Side-chain swaps in a nanobody against an Acidovorax DUF3053 protein

The target was a DUF3053 domain-containing protein from unclassified Acidovorax.

Target sequence: MSHTVFSRRQTLTRLGALALGSGLLLTGCSAEPKERKAFIAFLQTEVLGKSRRSMPLLNDKLRKELGGYAAHYEIITNFNQATNDKVMLKSMRELQFVRTLAGYRDKRESVKQALVEIPLAQANLEAELKKANEAKAALKQPEDLKKVYDPVYDRLVSAQARITLEMLPPMQRMMNIVLDLLALVENNPQQLSISGMQIEAKSQAMLDKVNALSKKAEAETATIERLEKELKQLFG

Starting nanobody (numbered sequentially, not by an antibody scheme): EVQLVESGGGLVQAGGSLRLSCVASGINIRYSAMAWYRQPPGNERDWVATIVRFAYAYADSVKGRFTVSRDNAKNTLYLQMNSLEPEDTATYYCWDRDNGIWGQGTLVTVSS

Predicted structure:
Amino acid sequence: MSHTVFSRRQTLTRLGALALGSGLLLTGCSAEPKERKAFIAFLQTEVLGKSRRSMPLLNDKLRKELGGYAAHYEIITNFNQATNDKVMLKSMRELQFVRTLAGYRDKRESVKQALVEIPLAQANLEAELKKANEAKAALKQPEDLKKVYDPVYDRLVSAQARITLEMLPPMQRMMNIVLDLLALVENNPQQLSISGMQIEAKSQAMLDKVNALSKKAEAETATIERLEKELKQLFG
Amino acid sequence: EVQLVESGGGLVQAGGSLRLSCVASGINIRYSAMAWYRQPPGNERDWVATIVRFAYAYADSVKGRFTVSRDNAKNTLYLQMNSLEPEDTATYYCWDRDNGIWGQGTLVTVSS
Repeated sequence: MSHTVFSRRQTLTRLGALALGSGLLLTGCSAEPKERKAFIAFLQTEVLGKSRRSMPLLNDKLRKELGGYAAHYEIITNFNQATNDKVMLKSMRELQFVRTLAGYRDKRESVKQALVEIPLAQANLEAELKKANEAKAALKQPEDLKKVYDPVYDRLVSAQARITLEMLPPMQRMMNIVLDLLALVENNPQQLSISGMQIEAKSQAMLDKVNALSKKAEAETATIERLEKELKQLFG
Repeated sequence: EVQLVESGGGLVQAGGSLRLSCVASGINIRYSAMAWYRQPPGNERDWVATIVRFAYAYADSVKGRFTVSRDNAKNTLYLQMNSLEPEDTATYYCWDRDNGIWGQGTLVTVSS
């Protein structure tokens, strides 16, 4: 049984080898070592050697230079294209600069829409992560490439997805707390009024009702802040 | 261990202003229910103001004159006291409601 072929370029029968005789069939020149070296260099200089967010798309020239390794890179770019904007689309873009409870009141429909969008974004990210992981698991990569590819995959796919999936549930719970605070103010207009990021209460008893909601937010805030720090460390 | 240390008290004429500070350690003041109380000479402690993460409240006697605030970076609670009256004379205490911890107090004397 034919060995040997452990090499990625296993078989190439050359007509020149036939001219020399059948007993000396040689594999022809292979582009695989050049393509692999080009891919390693691309990952090192254009992805790892740039900002930690760097993920350039392949132009036609580079795609040709990478050969079959272009598909290895496209697992990463396809994942990011399929998940980009689907995690934090319309509602979160409308809410990203809101700094006051009055602002959240003015954008209440966006808060409610975020509660609809977050579970859908979570399901999409889980499905795309599964697809990317399965495609990666099917790859055959020599060790020199794996040492460079695996950290790129972790940064741009695995670690990013994990952090995002951990952040979505506490964000959803925070949106519910915002709605509860707005309802509390609106149900008690003689006792509570909005003042920027704060609520002014007419009594300590009414303040205590607001504080109960604040305590619900405490664990969620701590979790969100930790995950934001992890994301910052990931992308520098 | 939670500790609260008040400062900024002193003697001031009626109509004047003072700012009290309460430096906290052992807690993150950002998430705590913090309050100011005052104890006039010979009397019980009276509530002055409370601040929580998203809300604040004042006793009727100080509304419009006193402002409670905090600086989360310095882990410090403030009480800005304006238009002071002799009736504001008291020892002022910082209180961490969640842990039941009081500061040592700082004396404010308002002279007419």

Every structure and every change in binding described here was predicted by computer, not measured.

Step 1. The swap Ala55Met lengthened a residue in the binder's CDR2 that rested against target Ile199 and Val210. The binder bearing it was predicted to stick to the target far worse than the starting design, which remained the working design. No reliable bound arrangement emerged. Alanine probably filled a tight space between a target strand and helix, with no room for methionine.

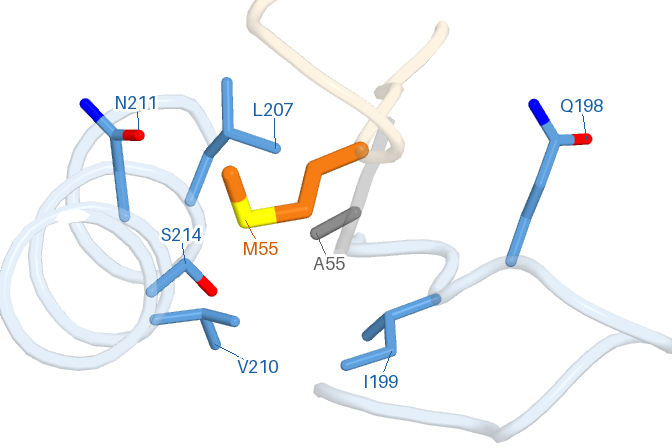
Ala55Met near target Ile199, Leu207 and Val210, with the old side chain gray, the new one orange and target residues blue. Throughout, dashed lines are the polar contacts of just the one model drawn; the text goes by what most predictions agree on, which may be fewer bonds.

Step 2. Ala33Asp put a negative charge in CDR1, where alanine only grazed target Asn211. The swap was a predicted gain for binding and entered the working design. Aspartate formed a hydrogen bond to Asn211 and a salt bridge to target Lys215, while binder Phe54 replaced Tyr31 against target Glu218. The likely benefit was reaching polar groups on the helix that a methyl group could not engage.

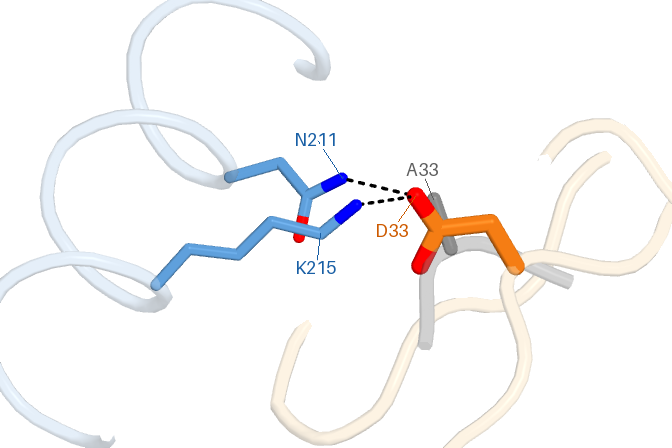
Ala33Asp with target Asn211 and Lys215.

Step 3. Arg53Tyr and Phe54Leu changed neighbors in CDR2. Both old residues touched target Glu218, and they made backbone hydrogen bonds to target Gln198 and Ile199, respectively. Once the pair was in place, the binder was predicted to bind more tightly, and both swaps were kept. The backbone bonds survived. Tyr53 lay along target Ala217, Glu218 and Thr221 and hydrogen-bonded to Thr221, while Leu54 met target Ser214 through packing and a backbone hydrogen bond. Elsewhere, binder Arg30 gained a salt bridge to target Glu225 and binder Tyr31 settled against the helix, though binder Val52 and Lys63 lost contacts. Broader coverage of the helix may explain the gain, but neither swap could be credited alone.

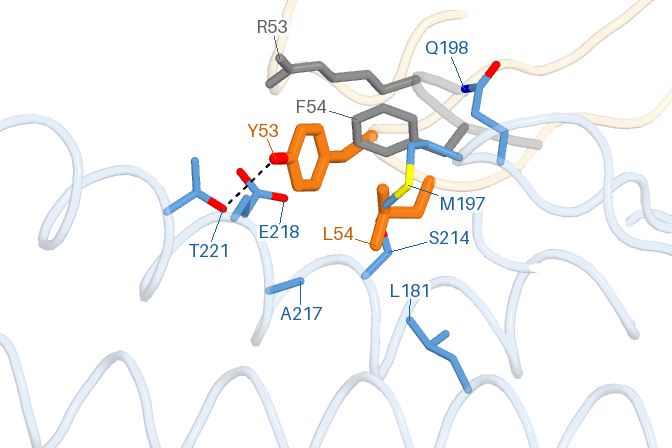
Arg53Tyr and Phe54Leu with target Gln198, Ser214, Ala217, Glu218 and Thr221.

Step 4. Tyr53Gly removed the ring that covered target Ala217, Glu218 and Thr221. With this swap, the binder's modelled grip was far worse, so tyrosine stayed. Glycine hardly reached the helix, binder Tyr31 lost its contacts with target Thr221 and Glu225, and binder Asp33 lost its hydrogen bond to target Asn211. The tyrosine seemed both to supply contact surface and to steady the neighboring CDR1.

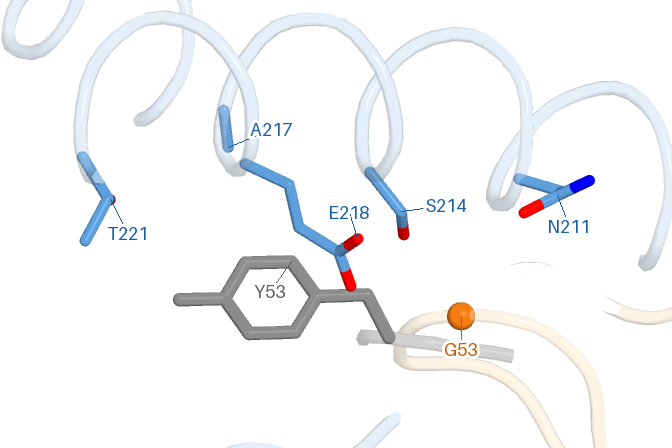
Tyr53Gly with target Ser214, Ala217, Glu218 and Thr221.

Step 5. Val52Pro and Tyr56Val both fell in CDR2. Val52 touched target Asn211 and made a backbone hydrogen bond to target Gln198. Tyr56 lay over target Ser195, Gln198 and Glu200, hydrogen-bonding to Ser195 and Glu200, and its backbone paired with that of target Ile199 and Ala201. The binder bearing both swaps was predicted to stick far worse, and they were dropped. It could not be placed on the target with confidence. Proline restricts the backbone and lacks an amide hydrogen, so it may have distorted CDR2, but its effect could not be separated from the loss of tyrosine.

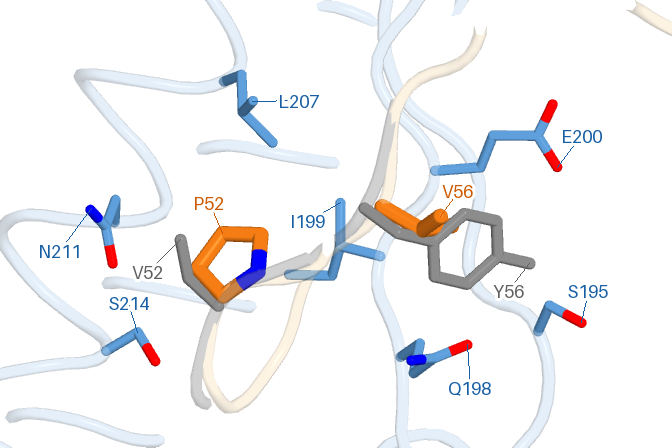
Val52Pro and Tyr56Val with target Ser195, Gln198, Glu200 and Asn211.

Step 6. Tyr53Asp replaced the ring lying across target Glu218, and Arg97Lys altered the CDR3 residue that was salt-bridged to target Asp208. The pair was a large predicted loss for binding and was not kept. Lys97 preserved the salt bridge, but Asp53 gave up the packing and brought a negative charge close to Glu218. Binder Arg30 and Tyr31 also lost helix contacts. Position 53 was the likelier cause, in keeping with step 4, although the lysine was never tested alone.

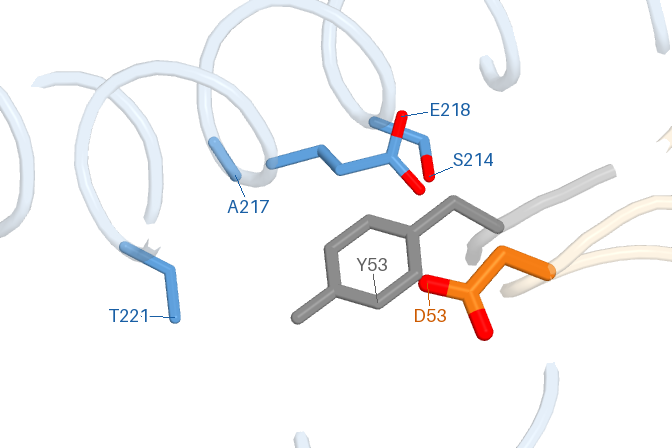
Tyr53Asp with target Ser214, Ala217, Glu218 and Thr221.

Step 7. Tyr31Asn changed a CDR1 residue that touched target Glu218 and Thr221 and hydrogen-bonded to Glu225, while Tyr56Leu replaced the ring over the target strand. Once both were introduced, the binder was predicted to bind about as before, and the working design kept its tyrosines. Asn31 touched and hydrogen-bonded to Glu218. Leu56 retained the backbone pairing and leaned on target Glu200, which binder Tyr58 now also reached. Neither tyrosine appeared indispensable, though a gain at one position could have hidden a loss at the other.

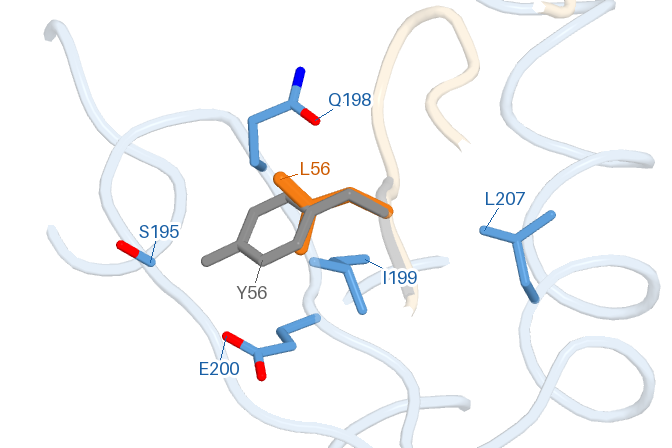
Tyr56Leu with target Ser195, Gln198, Ile199 and Glu200.

Step 8. Tyr31Leu replaced the same CDR1 ring beside target Glu218, Thr221 and Glu225, and Ala57Ile enlarged a CDR2 residue tucked against target Ala201 and Leu207. With these swaps, the binder was expected to grip far worse, and neither was retained. Leu31 touched only Glu218. Ile57 added a contact with target Ser203, yet binder Trp47 and Thr50 lost their hold on target Gln204. The branched isoleucine may have wedged this end of the interface apart, though Leu31 could have contributed to the loss.

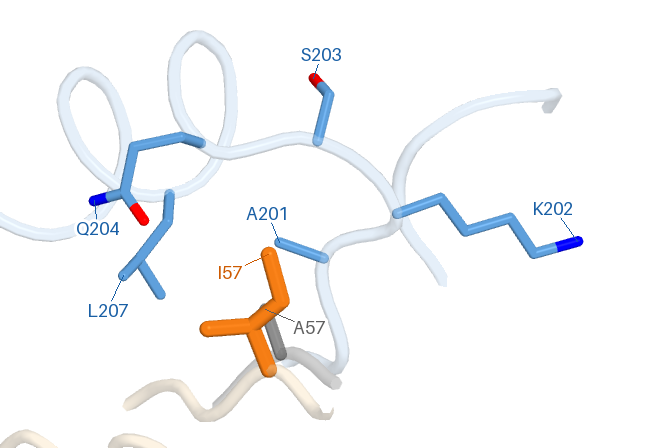
Ala57Ile with target Ala201, Ser203, Gln204 and Leu207.

Step 9. Val52Tyr placed an aromatic ring where the CDR2 valine met target Asn211 and made its backbone bond to Gln198. The binder bearing it was predicted to stick far worse than the working design, so valine stayed. No trustworthy complex was obtained. A plausible reading is that this position, close to both the target strand and helix, could not house so large a side chain.

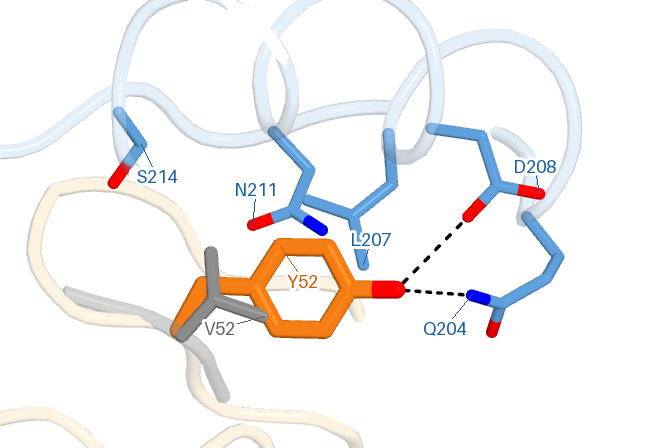
Val52Tyr with target Leu207, Asp208, Asn211 and Ser214.

Step 10. Ala55Gln put a longer, polar side chain in place of the CDR2 alanine, which now sat against target Leu207 and Val210. The swap was a large computed loss for binding and was discarded. As with methionine in step 1, the binder found no convincing placement. Since a hydrophobic and a polar replacement fared alike, size was the likely problem.

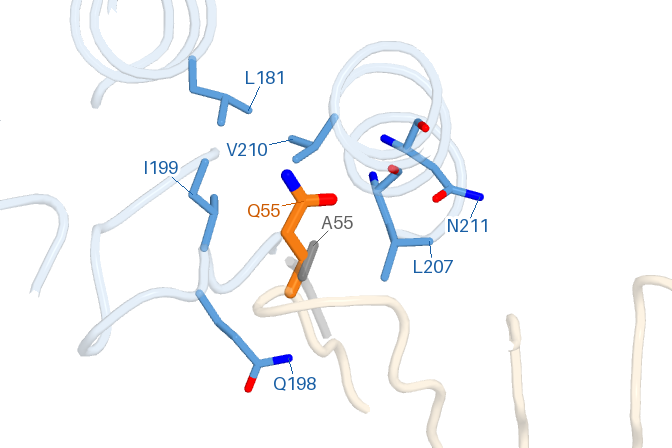
Ala55Gln, laid onto the earlier design's pose, with target Ile199, Leu207 and Val210.

Step 11. Tyr31Phe removed only the hydroxyl from the CDR1 residue that touched target Glu218 and Thr221 and hydrogen-bonded to Glu225. Once this swap was made, the binder was predicted to bind more tightly, and Phe31 joined the working design. The ring kept its packing but lost the hydrogen bond, so the contacts did not explain the gain. Perhaps that bond had not repaid the cost of taking the hydroxyl out of water.

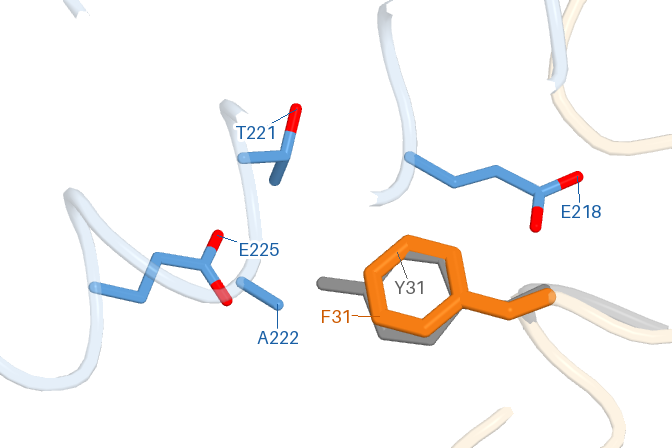
Tyr31Phe with target Glu218, Thr221, Ala222 and Glu225.

Step 12. Leu54Asp and Tyr56Phe altered the CDR2 residues whose backbones paired with the target strand. Leu54 also rested on target Ser214, and Tyr56 hydrogen-bonded to target Ser195 and Glu200. With both swaps, the binder's predicted grip was far worse, and the pair was rejected. The bound arrangement was too uncertain to read. Because position 56 had done without a hydroxyl in step 7, a charge at the packed position 54 was the stronger suspect, though it was not isolated.

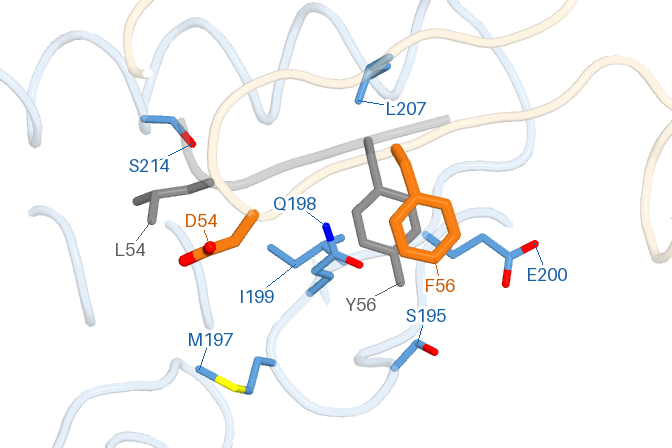
Leu54Asp and Tyr56Phe with target Ser195, Ile199, Glu200 and Ser214.

Step 13. Ala57Pro changed the CDR2 alanine that contacted target Ala201 and Leu207. The binder bearing proline was computed to stick far worse, and alanine was retained. No dependable complex emerged. Proline may have bent the backbone beside the strand pairing of binder Tyr56, or crowded a small site, as was suspected of isoleucine in step 8.

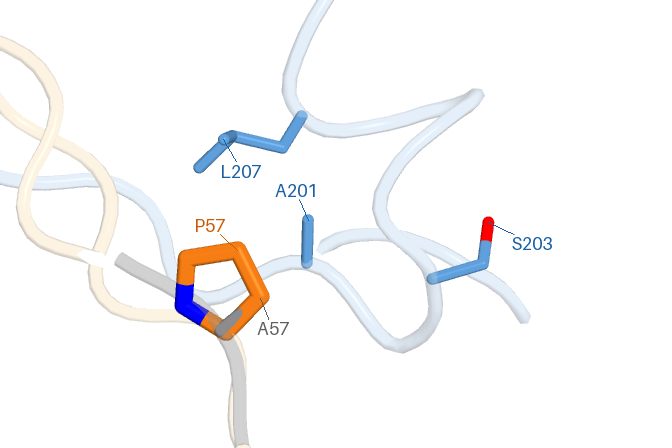
Ala57Pro, laid onto the earlier design's pose, with target Ala201, Ser203 and Leu207.

Step 14. Tyr56Asp exchanged the ring over target Ser195, Gln198 and Glu200 for a short acidic side chain. The swap was a predicted loss for binding and was left out. Asp56 kept the backbone pairing and hydrogen-bonded to Gln198, but lost the ring's packing and sat near the negative Glu200. Backbone bonding to Gln198 also shifted from binder Val52 and Tyr53 to Ala55. Since uncharged leucine had been tolerated in step 7, repulsion together with lost packing was the likely cause.

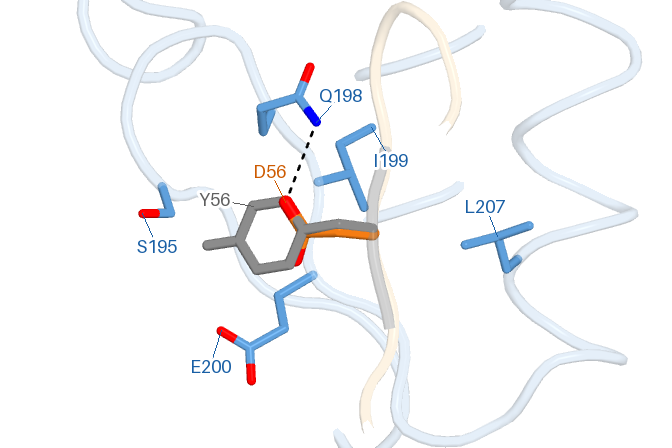
Tyr56Asp with target Ser195, Gln198, Ile199 and Glu200.

Step 15. Asp33Ser neutralized the CDR1 residue that hydrogen-bonded to target Asn211 and salt-bridged to Lys215 while lying near the like-charged Glu218. Once serine was in place, the binder was predicted to bind much as before, and the working design kept aspartate. Ser33 hydrogen-bonded to Lys215. Relief from repulsion may have offset the lost interactions, suggesting that a polar contact mattered more here than the charge itself.

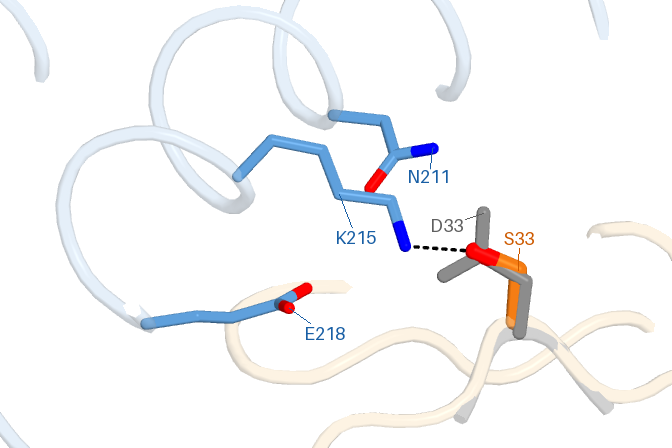
Asp33Ser with target Asn211, Lys215 and Glu218.

Step 16. Thr50Phe replaced a CDR2 residue that hydrogen-bonded to target Gln204 and touched Leu207, and Tyr56Lys replaced the ring over target Ser195, Gln198 and Glu200. With this pair, the binder was predicted to grip worse, so the working design stood. Phe50 touched Gln204 and Leu207 without the hydrogen bond. Lys56 kept the backbone pairing and a bond to Ser195, but lay against Glu200 without forming a salt bridge. Lost hydrogen bonds at either position, or added bulk at 50, could have been responsible.

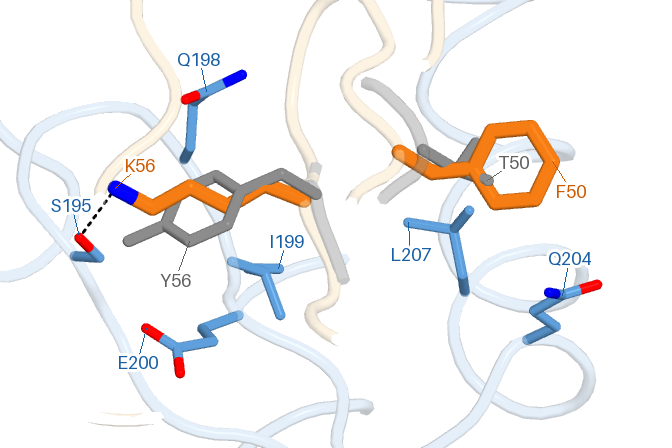
Thr50Phe and Tyr56Lys with target Ser195, Glu200, Gln204 and Leu207.

The best design overall was the one reached in step 11, carrying Tyr31Phe, Ala33Asp, Arg53Tyr and Phe54Leu. It was predicted to bind far better than the starting nanobody, and its interface was modelled with confidence.

Final sequence: EVQLVESGGGLVQAGGSLRLSCVASGINIRFSDMAWYRQPPGNERDWVATIVYLAYAYADSVKGRFTVSRDNAKNTLYLQMNSLEPEDTATYYCWDRDNGIWGQGTLVTVSS

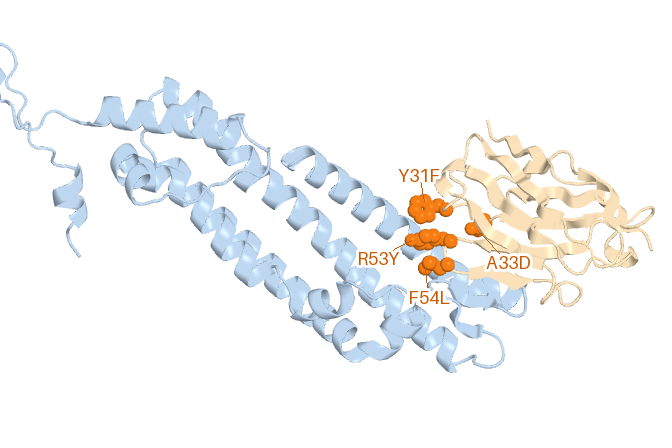
The whole final complex, with the target pale blue, the binder pale orange and the side chains that differ from the start as orange spheres.

The predictions favored a binder whose CDR2 paired its backbone, at positions 54 and 56, with target Ile199 and Ala201. Around this pairing they favored compact side chains: valine at 52, alanine at 55 and 57, and threonine at 50 to hydrogen-bond with target Gln204. Sizeable uncharged residues suited the pairing positions themselves, with leucine at 54 and tyrosine, or possibly leucine, at 56.

Along the target helix, the predictions favored tyrosine at binder position 53 and phenylalanine at 31, covering target Glu218 and Thr221, and a small polar residue at 33, aspartate or serine, to reach target Lys215. Binder Arg30, Arg97 and Asp98 supplied salt bridges to target Glu225, Asp208 and Lys215, respectively, though their value was not tested separately. The clearest things to avoid were bulk at binder positions 52 and 55, proline at 57, loss of the ring at 53 and an acid at 56. Paired swaps also cast doubt on proline at 52, acids at 53 and 54, and larger residues at 50 and 57.